# Mutating a nanobody against a bacterial DUF4258 protein

The starting design was a nanobody (VHH) that sat with all three CDR loops against a bacterial DUF4258 domain-containing protein, on a surface made mostly of strands.

Target sequence: MCERAEYKLRLTVNGQDVRRVIIDQHYKLKHSDVTDEIILQLVKELDGGNFPIEEIDDDFRYFRVEPVYHDDKPYRLVLLICIADDFLGVINAFRVKR

Starting nanobody: QVQLVESGGGLVQAGGSLRLSCAASGFSVSVWRMEWYRQAPGKEREGVAVLSPFGHGTRYADSVKGRFTISRDNAKNTVYLQMNSLKPEDTAVYYCNVNIKNDNLVEYYYWGQGTQVTVSA

Co-folded model of the target and the binder:
């Protein structure tokens, strides 16, 4: 168990090479229908994408992606990337409607 | 509910050491920017140490560099401040703080109630 889940996964986001996906485990407290497996499948859909940066803090760039589909259902991902490193952080993931 | 609870303060002689703890609940210390601040009597609150999101890096006030170390234990969801070579001017109430962004990326700051550190000459 632990602190956070880290997965090796290769993709490109906003032209940045990402080689790790780190998932905050606190989403499980509120979104029991979402799993790390679903999140990884959603993140794979971002490969090659360019997404507007919404917030900047030092080397960190925060953004949301909505909708992202898994099994024909839409989700929101709340994300960050670090421009000085090779990981994408998943802060939250949940089903949306509309 | 976001909560931060500091502990580990006390009275120590100059040159001594203390380790402060900030036990967190309602969020992951591994994800968010965590900071230690301090406030001495009659002074404004000042930043002491910063731990970047996902633990990418650390920053320290010039007055504590080389003496203080911020760290985290993700399994215990706790942030620490190791304070070595303490000086009387380090006497203050120490607070931990977290900067959290919600699902719409709106920022919120949460503070603990603080722990007193007193360094005698």
């Amino acid at each position: 168990m632990c602190e956070r889940a880290e997965y090796k996964l290769r993709l490109t986001v906003n032209g940045q090479d990402v080689r790790r996906v780190i998932i905050d485990q606190h989403y499980k407290l509120k979104h029991s229908d979402v799993t790390d497996e679903i999140i990884l499948q959603l993140v794979k859909e971002l490969d090659g994408g360019n997404f507007p940066i919404e917030e900047i803090d030092d080397d960190f760039r925060y953004f949301r992606v909505e909708p992202v589909y898994h099994d024909d259902k839409p989700y929101r991902l709340v994300l960050l990337i670090c421009i000085a490193d090779d990981f994408l952080g998943v802060i939250n993931a949940f089903r949306v409607k509309r | 509910q976001v909560q931060l609870v500091e502990s580990g303060g006390g009275l120590v002689q100059a040159g001594g050491s203390l380790r402060l703890s900030c036990a967190a609940s309602g969020f992951s210390v591994s994800v968010w920017r965590m900071e230690w601040y301090r406030q001495a009597p009659g002074k404004e609150r000042e930043g002491v140490a910063v731990l970047s999101p996902f633990g990418h890096g650390t920053r320290y006030a010039d007055s504590v560099k080389g003496r203080f170390t911020i760290s985290r234990d993700n399994a215990k969801n706790t942030v620490y401040l190791q304070m070595n070579s303490l000086k009387p001017e380090d006497t203050a109430v120490y607070y931990c703080n977290v900067n959290i962004k919600n699902d719409n990326l709106v920022e919120y700051y949460y503070w603990g109630q603080g722990t007193q550190v007193t360094v005698s000459a």

Residues are numbered sequentially along each chain, not by an antibody scheme. Every structure and every effect on binding described here was computed, not measured.

In CDR1, Phe27, Ser30, Val31 and Trp32 met the target's His26, Arg4, Asp24 and Ile91 respectively, while Arg33 formed salt bridges with target Asp57 and Asp58. CDR2 placed Phe54 in a largely hydrophobic target patch made of Arg4, Ile22, Leu80, Phe87 and Gly89. In CDR3, Lys101 and Leu105 leaned on the target's Tyr62, and Asp103 and Asn104 supplied hydrogen bonds to its Arg64, Arg76 and Asn92.

Each mutant was built on, and compared with, the best design so far, called the baseline. Mutations always refer to the nanobody.

## 1. F54W

F54W, in CDR2, was expected to enhance affinity and became the baseline. Tryptophan kept the phenylalanine's packing partners and its backbone hydrogen bond to target Arg4, and also reached target Phe60. The larger ring probably covered the hydrophobic patch more fully, outweighing the loss of a backbone hydrogen bond between nanobody Phe27 and target His26.

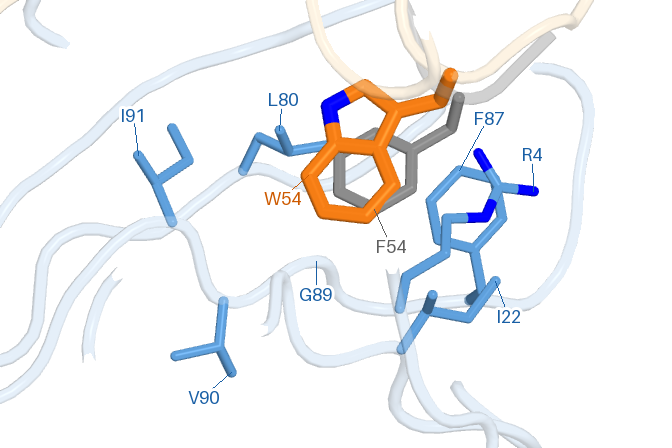
F54W, with the old side chain in gray, the new one in orange, and target residues including Arg4, Ile22, Leu80 and Phe87 in blue. In every panel, a dashed line is a polar contact in that particular model; the discussion ignores those that don't recur across predictions.

## 2. K101I

The CDR3 mutation K101I was expected to reduce affinity sharply. Lys101 had rested against target Tyr62, but with isoleucine the nanobody could no longer be placed reliably. A long, positively charged side chain may suit this spot, near the target's acidic Glu55, better than a branched hydrophobic one.

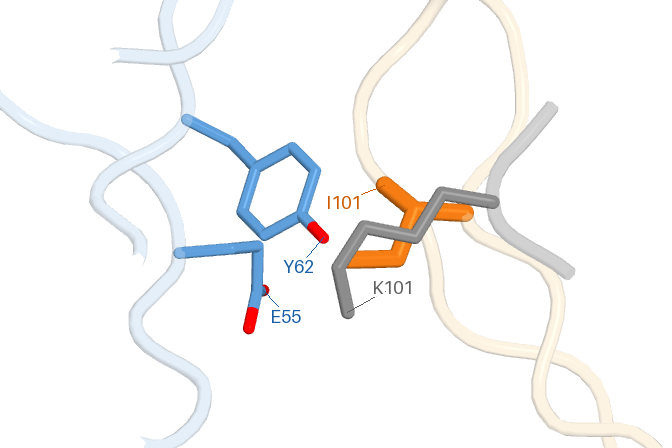
K101I beside target Glu55 and Tyr62.

## 3. N99Y

With N99Y in CDR3, predicted affinity was essentially unchanged, and the baseline stayed. Neither side chain engaged the target consistently. Elsewhere, nanobody Phe27 regained its hydrogen bond to target His26, and nanobody Glu107 traded one acidic target neighbor, Glu55, for another, Asp57.

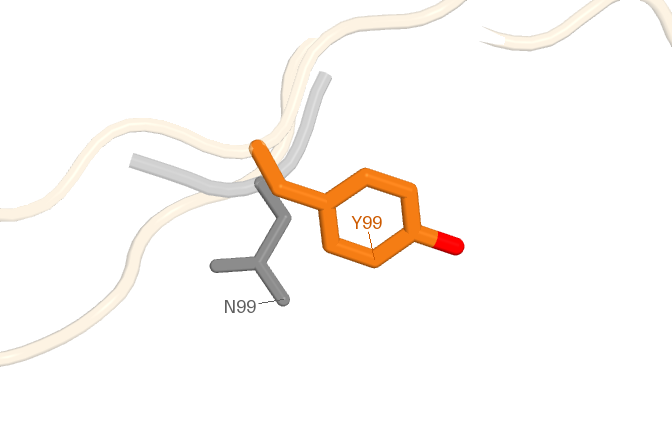
N99Y, with no target residue near enough to draw.

## 4. S28T/W54F/K101I

A large drop in affinity was expected from S28T/W54F/K101I, which changed all three loops and left no dependable binding mode. Ser28 had only grazed the target, whereas Trp54 had covered the hydrophobic patch and Lys101 had contacted target Tyr62. K101I had been similarly damaging alone and could account for the result, so little can be said about S28T.

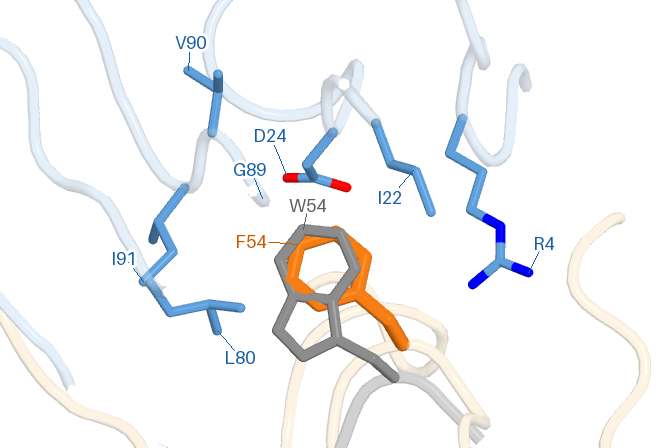
W54F among target residues including Arg4, Ile22, Asp24 and Leu80.

## 5. W54Y

W54Y was expected to enhance affinity, and tyrosine was carried forward. Like tryptophan, it lay against target Arg4, Ile22, Phe60, Leu80 and Phe87, but it gave up the contact with Gly89 and the backbone hydrogen bond to Arg4. These contacts do not explain the gain. Both residues that outdid phenylalanine were aromatics with a polar group, which may suit a greasy patch with a charged rim.

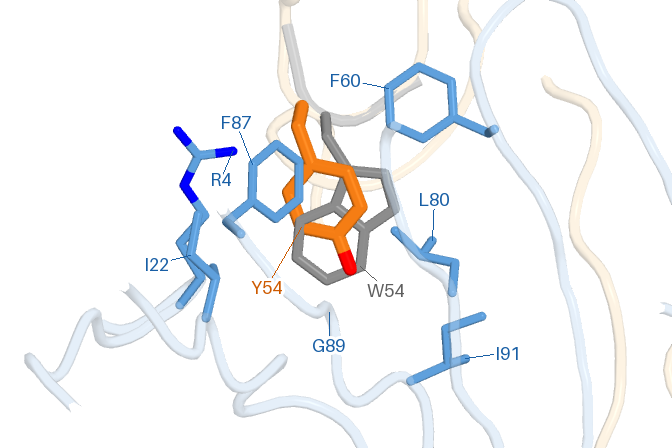
W54Y with target residues including Arg4, Ile22, Phe60, Leu80 and Phe87.

## 6. N102K

Adding a positive charge to CDR3 through N102K was expected to reduce affinity. Asn102 had only brushed target Val78, and lysine found no lasting partner. However, the nanobody's nearby Asn104 lost its hydrogen bonds to target Arg64 and Arg76, suggesting that position 102 helps hold the loop in shape.

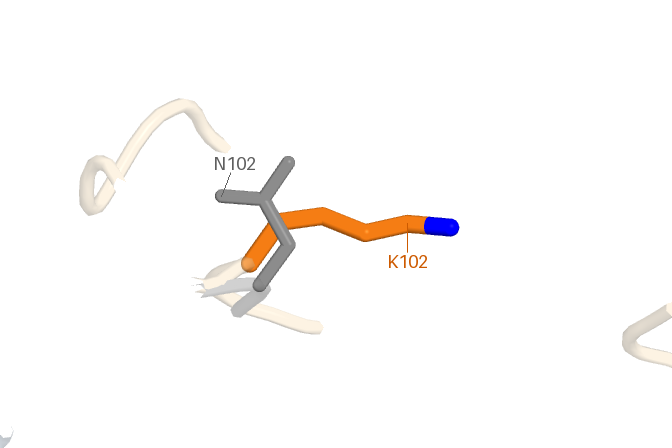
N102K, with no target residue within drawing range.

## 7. Y54V

Predicted affinity fell steeply with Y54V. The tyrosine ring had spanned the target's hydrophobic patch, and the valine mutant had no well-defined position on the target. Valine is hydrophobic too, but is probably too short to replace a broad, flat ring.

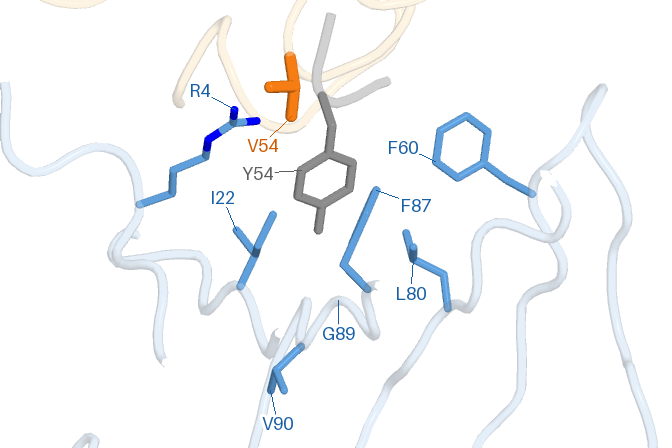
Y54V laid onto the baseline's pose, near target Arg4, Ile22, Phe60, Leu80 and Phe87.

## 8. S28V/P53M/K101L

Together, S28V/P53M/K101L were expected to reduce affinity greatly. In the baseline, Ser28 skimmed target Asp24, Pro53 sat against target Phe60, and Lys101 met target Tyr62. The mutant gave no trustworthy complex for comparison. Losing the lysine is a plausible cause, given K101I, but none of these mutations was tested alone.

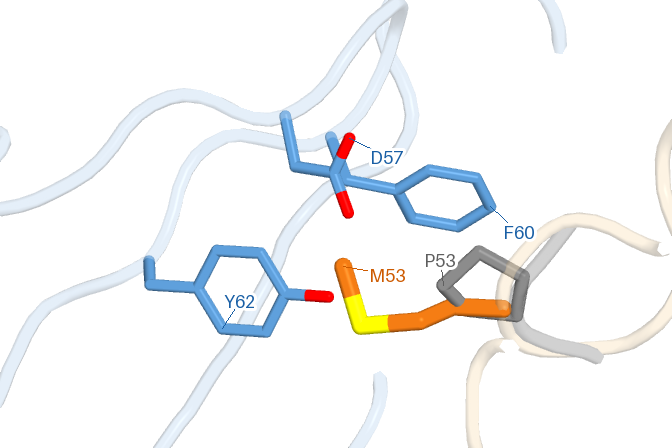
P53M overlaid on the baseline's pose, with target Asp57, Phe60 and Tyr62.

## 9. V31E/P53M/Y54I

For V31E/P53M/Y54I, the expectation was much weaker binding, and the nanobody's placement became uncertain. Val31 had touched target Asp24, so glutamate there may have brought like charges together. Methionine replaced the rigid proline beside target Phe60, and isoleucine removed the ring from the hydrophobic patch, as valine had. Their contributions cannot be separated.

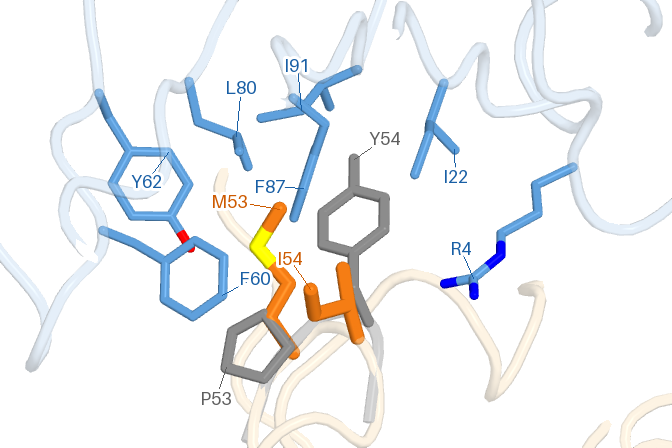
Y54I and P53M laid onto the baseline's pose, with target residues including Arg4, Phe60, Tyr62 and Leu80.

## 10. N102E

N102E, which put a negative charge in CDR3, was expected to reduce affinity. The faint contact with target Val78 disappeared, and nanobody Asp103 lost its backbone hydrogen bond to target Arg76. New packing between nanobody Ser28 and target His26 did not compensate. Opposite charges at 102 had now each cost a neighbor hydrogen bonding, which points to loop geometry more than to the sign of the charge.

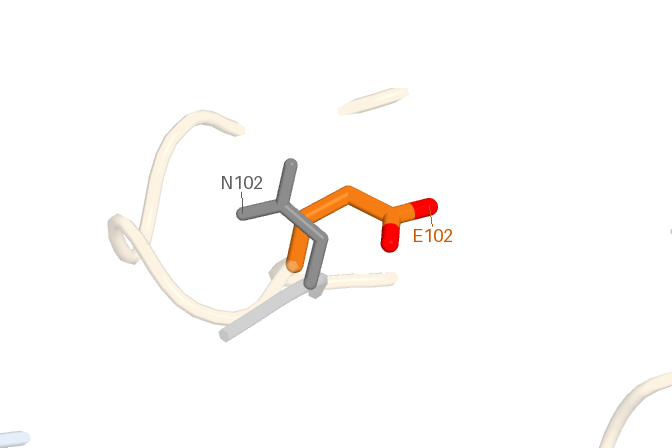
N102E, with no target residue close enough to show.

## 11. E107P

E107P, late in CDR3, was expected to enhance affinity and joined the baseline. Glu107 had been close to the target's Glu55, a pairing of negative charges, whereas proline made only light contact there. Nanobody Lys101 now also rested against that target glutamate, and nanobody Ser52 gained a hydrogen bond to target Asp58. Relief of repulsion is a likely explanation, though proline may also have stiffened the loop.

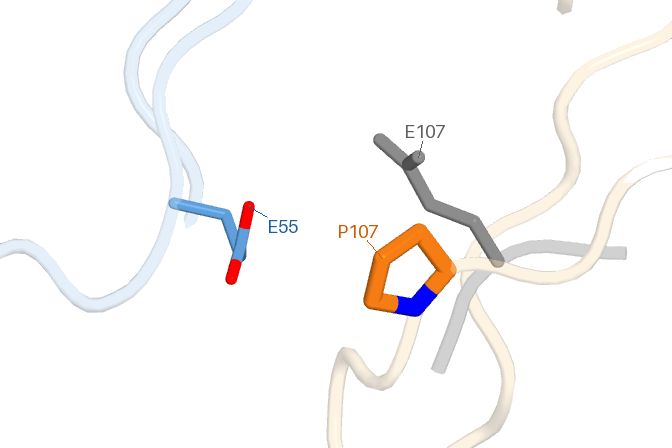
E107P next to target Glu55.

## 12. G26S/S28G/L105K

A severe loss of affinity was predicted for G26S/S28G/L105K, with no convincing arrangement of the two proteins. Gly26 and Ser28 had been at the fringe of the interface, while Leu105 had nestled among target Glu54, Tyr62, Phe63, Arg64 and Val78. Putting a positive charge into that packed site, beside an arginine, could be costly, although the CDR1 mutations may have contributed by altering backbone flexibility.

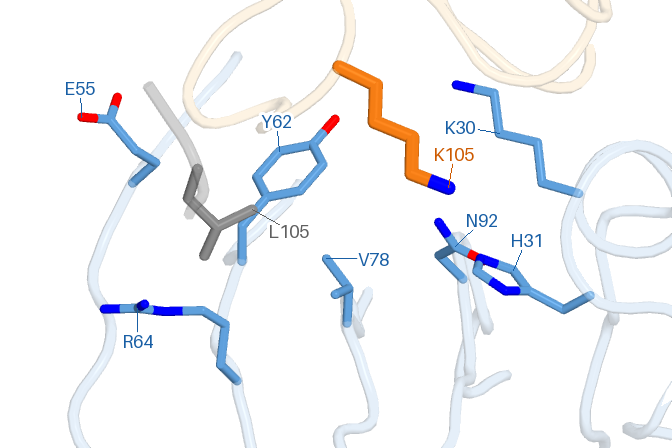
L105K overlaid on the baseline's pose, with target residues including Glu55, Tyr62, Arg64 and Val78.

## 13. V106T

V106T was expected to leave affinity about the same and was not kept at this stage. Neither valine nor the similarly shaped threonine made lasting contact with the target, so the added hydroxyl apparently mattered little at this CDR3 position.

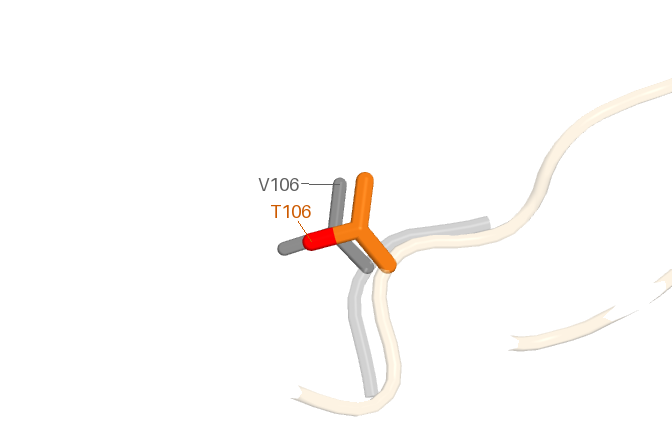
V106T, with no target residue near enough to appear.

## 14. F27Q/K101W/N104D

The combination F27Q/K101W/N104D was expected to reduce affinity. Locally, the CDR3 contacts looked reasonable: Trp101 kept lysine's packing against target Glu55 and Tyr62, and Asp104 turned asparagine's hydrogen bonds with target Arg64 and Arg76 into salt bridges. But position 27 lost its light touch on target His26, nanobody Ser30 let go of target Arg4, and nanobody Ser52 lost its hydrogen bond to target Asp58. No single mutation can be blamed, and the new salt bridges were not enough to produce a gain.

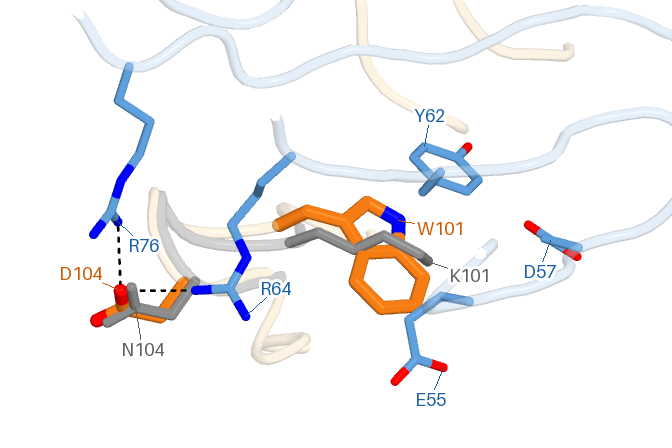
K101W and N104D with target Glu55, Asp57, Tyr62, Arg64 and Arg76.

## 15. P53I/Y54W/V106T

P53I/Y54W/V106T was expected to enhance affinity greatly, and all three mutations entered the baseline. Where proline had touched only target Phe60, Ile53 also reached Tyr62 and Leu80. Compared with tyrosine, Trp54 left target Phe60 but added Ile22, Gly89, Val90 and Ile91, along with packing and a hydrogen bond to Asp24. Thr106 stayed out of the interface. In CDR1, Ser30 gained a hydrogen bond to target Glu3, Val31 moved from target Asp24 to His26, and Arg33 lost its salt bridge to target Asp57.

V106T alone had been neutral, and tryptophan had trailed tyrosine when next to Pro53. One reading is that the CDR2 mutations cooperated, with isoleucine covering one side of the patch and tryptophan settling toward the other. P53I was never tested alone, however.

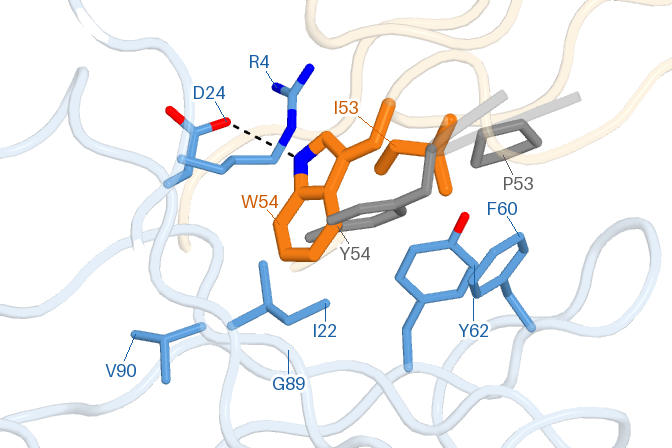
Y54W and P53I with target residues including Arg4, Ile22, Asp24, Phe60 and Tyr62.

## 16. S30Y/S52G/L105M

Far lower affinity was expected for S30Y/S52G/L105M, whose complex could not be modelled with confidence. Ser30 had hydrogen-bonded to target Glu3 and Arg4, Ser52 had lain against target Asp58, and Leu105 had filled the site by target Tyr62. A bulky tyrosine, a looser CDR2 backbone or a poorer fit by methionine could each have played a part.

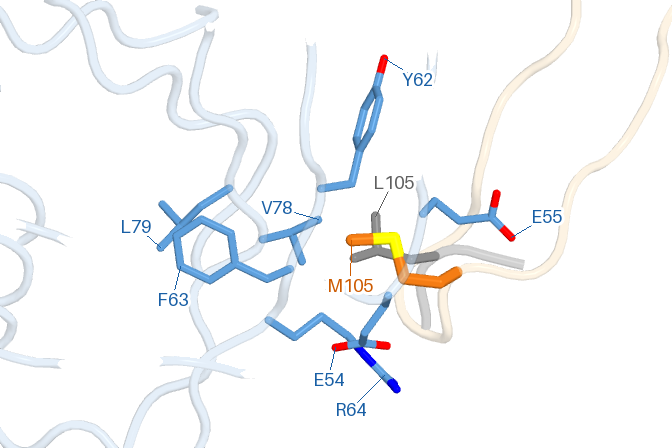
L105M among target residues including Glu54, Tyr62, Phe63, Arg64 and Val78.

## 17. W54F

Restoring the original residue with W54F was expected to reduce affinity by a wide margin. Phenylalanine stayed in the patch and made a backbone hydrogen bond to target Arg4, but lost target Phe87, Val90 and the hydrogen bond to Asp24. CDR1 slipped back toward its earlier contacts, and Ser30 lost its hydrogen bonds. Tryptophan's larger ring and its NH donor probably both mattered here.

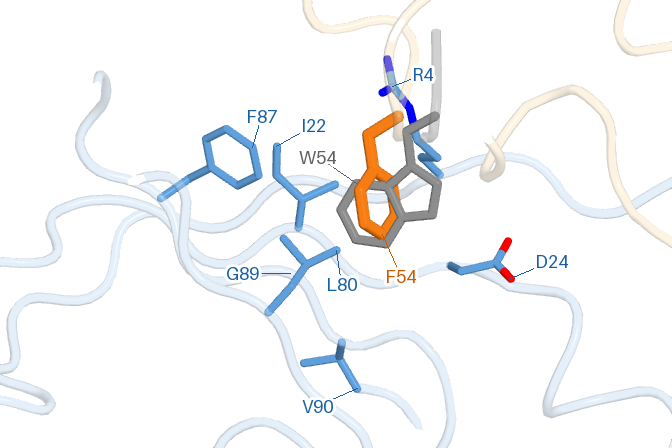
W54F with target residues including Arg4, Ile22, Asp24, Phe87 and Val90.

## The final design

Mutant 15 was the best overall. It differed from the start by P53I/F54W/V106T/E107P, had a confidently modelled interface, and was expected to bind much more strongly than the starting nanobody.

Final sequence: QVQLVESGGGLVQAGGSLRLSCAASGFSVSVWRMEWYRQAPGKEREGVAVLSIWGHGTRYADSVKGRFTISRDNAKNTVYLQMNSLKPEDTAVYYCNVNIKNDNLTPYYYWGQGTQVTVSA

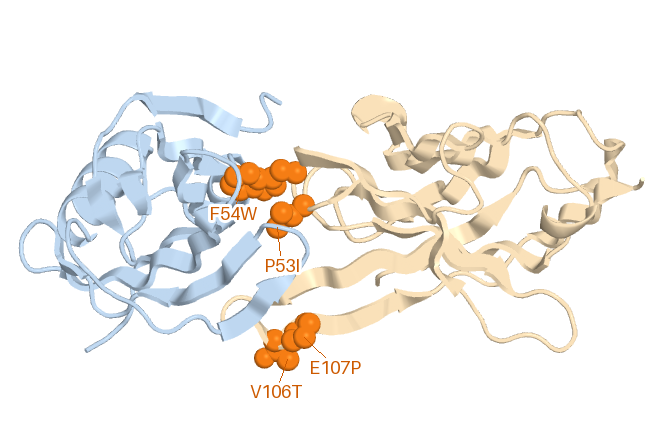
The final complex, with the target in pale blue, the nanobody in pale orange, and side chains that differ from the start as orange spheres.

## What this target wants from a binder

In CDR2, the predictions favor a large aromatic with a polar group at position 54, facing target Arg4, Ile22, Leu80 and Phe87. The best arrangement paired Trp54, hydrogen-bonded to target Asp24, with a hydrophobic Ile53 against target Phe60, Tyr62 and Leu80.

In CDR3, they favor keeping Lys101, which in the final model lay against target Glu55 and Tyr62 and formed a salt bridge with Asp57. Asn102 appears to support the hydrogen bonds from Asp103 and Asn104 to the target's arginines. Leu105 also looks worth keeping for its packing, though it was only changed alongside other residues. At 107, near target Glu55, uncharged proline was preferred, while the mutations tried at 99 and 106 made little difference.

The predictions argue against a small branched side chain at 54, isoleucine at 101, either charge at 102, and an acidic residue at 107.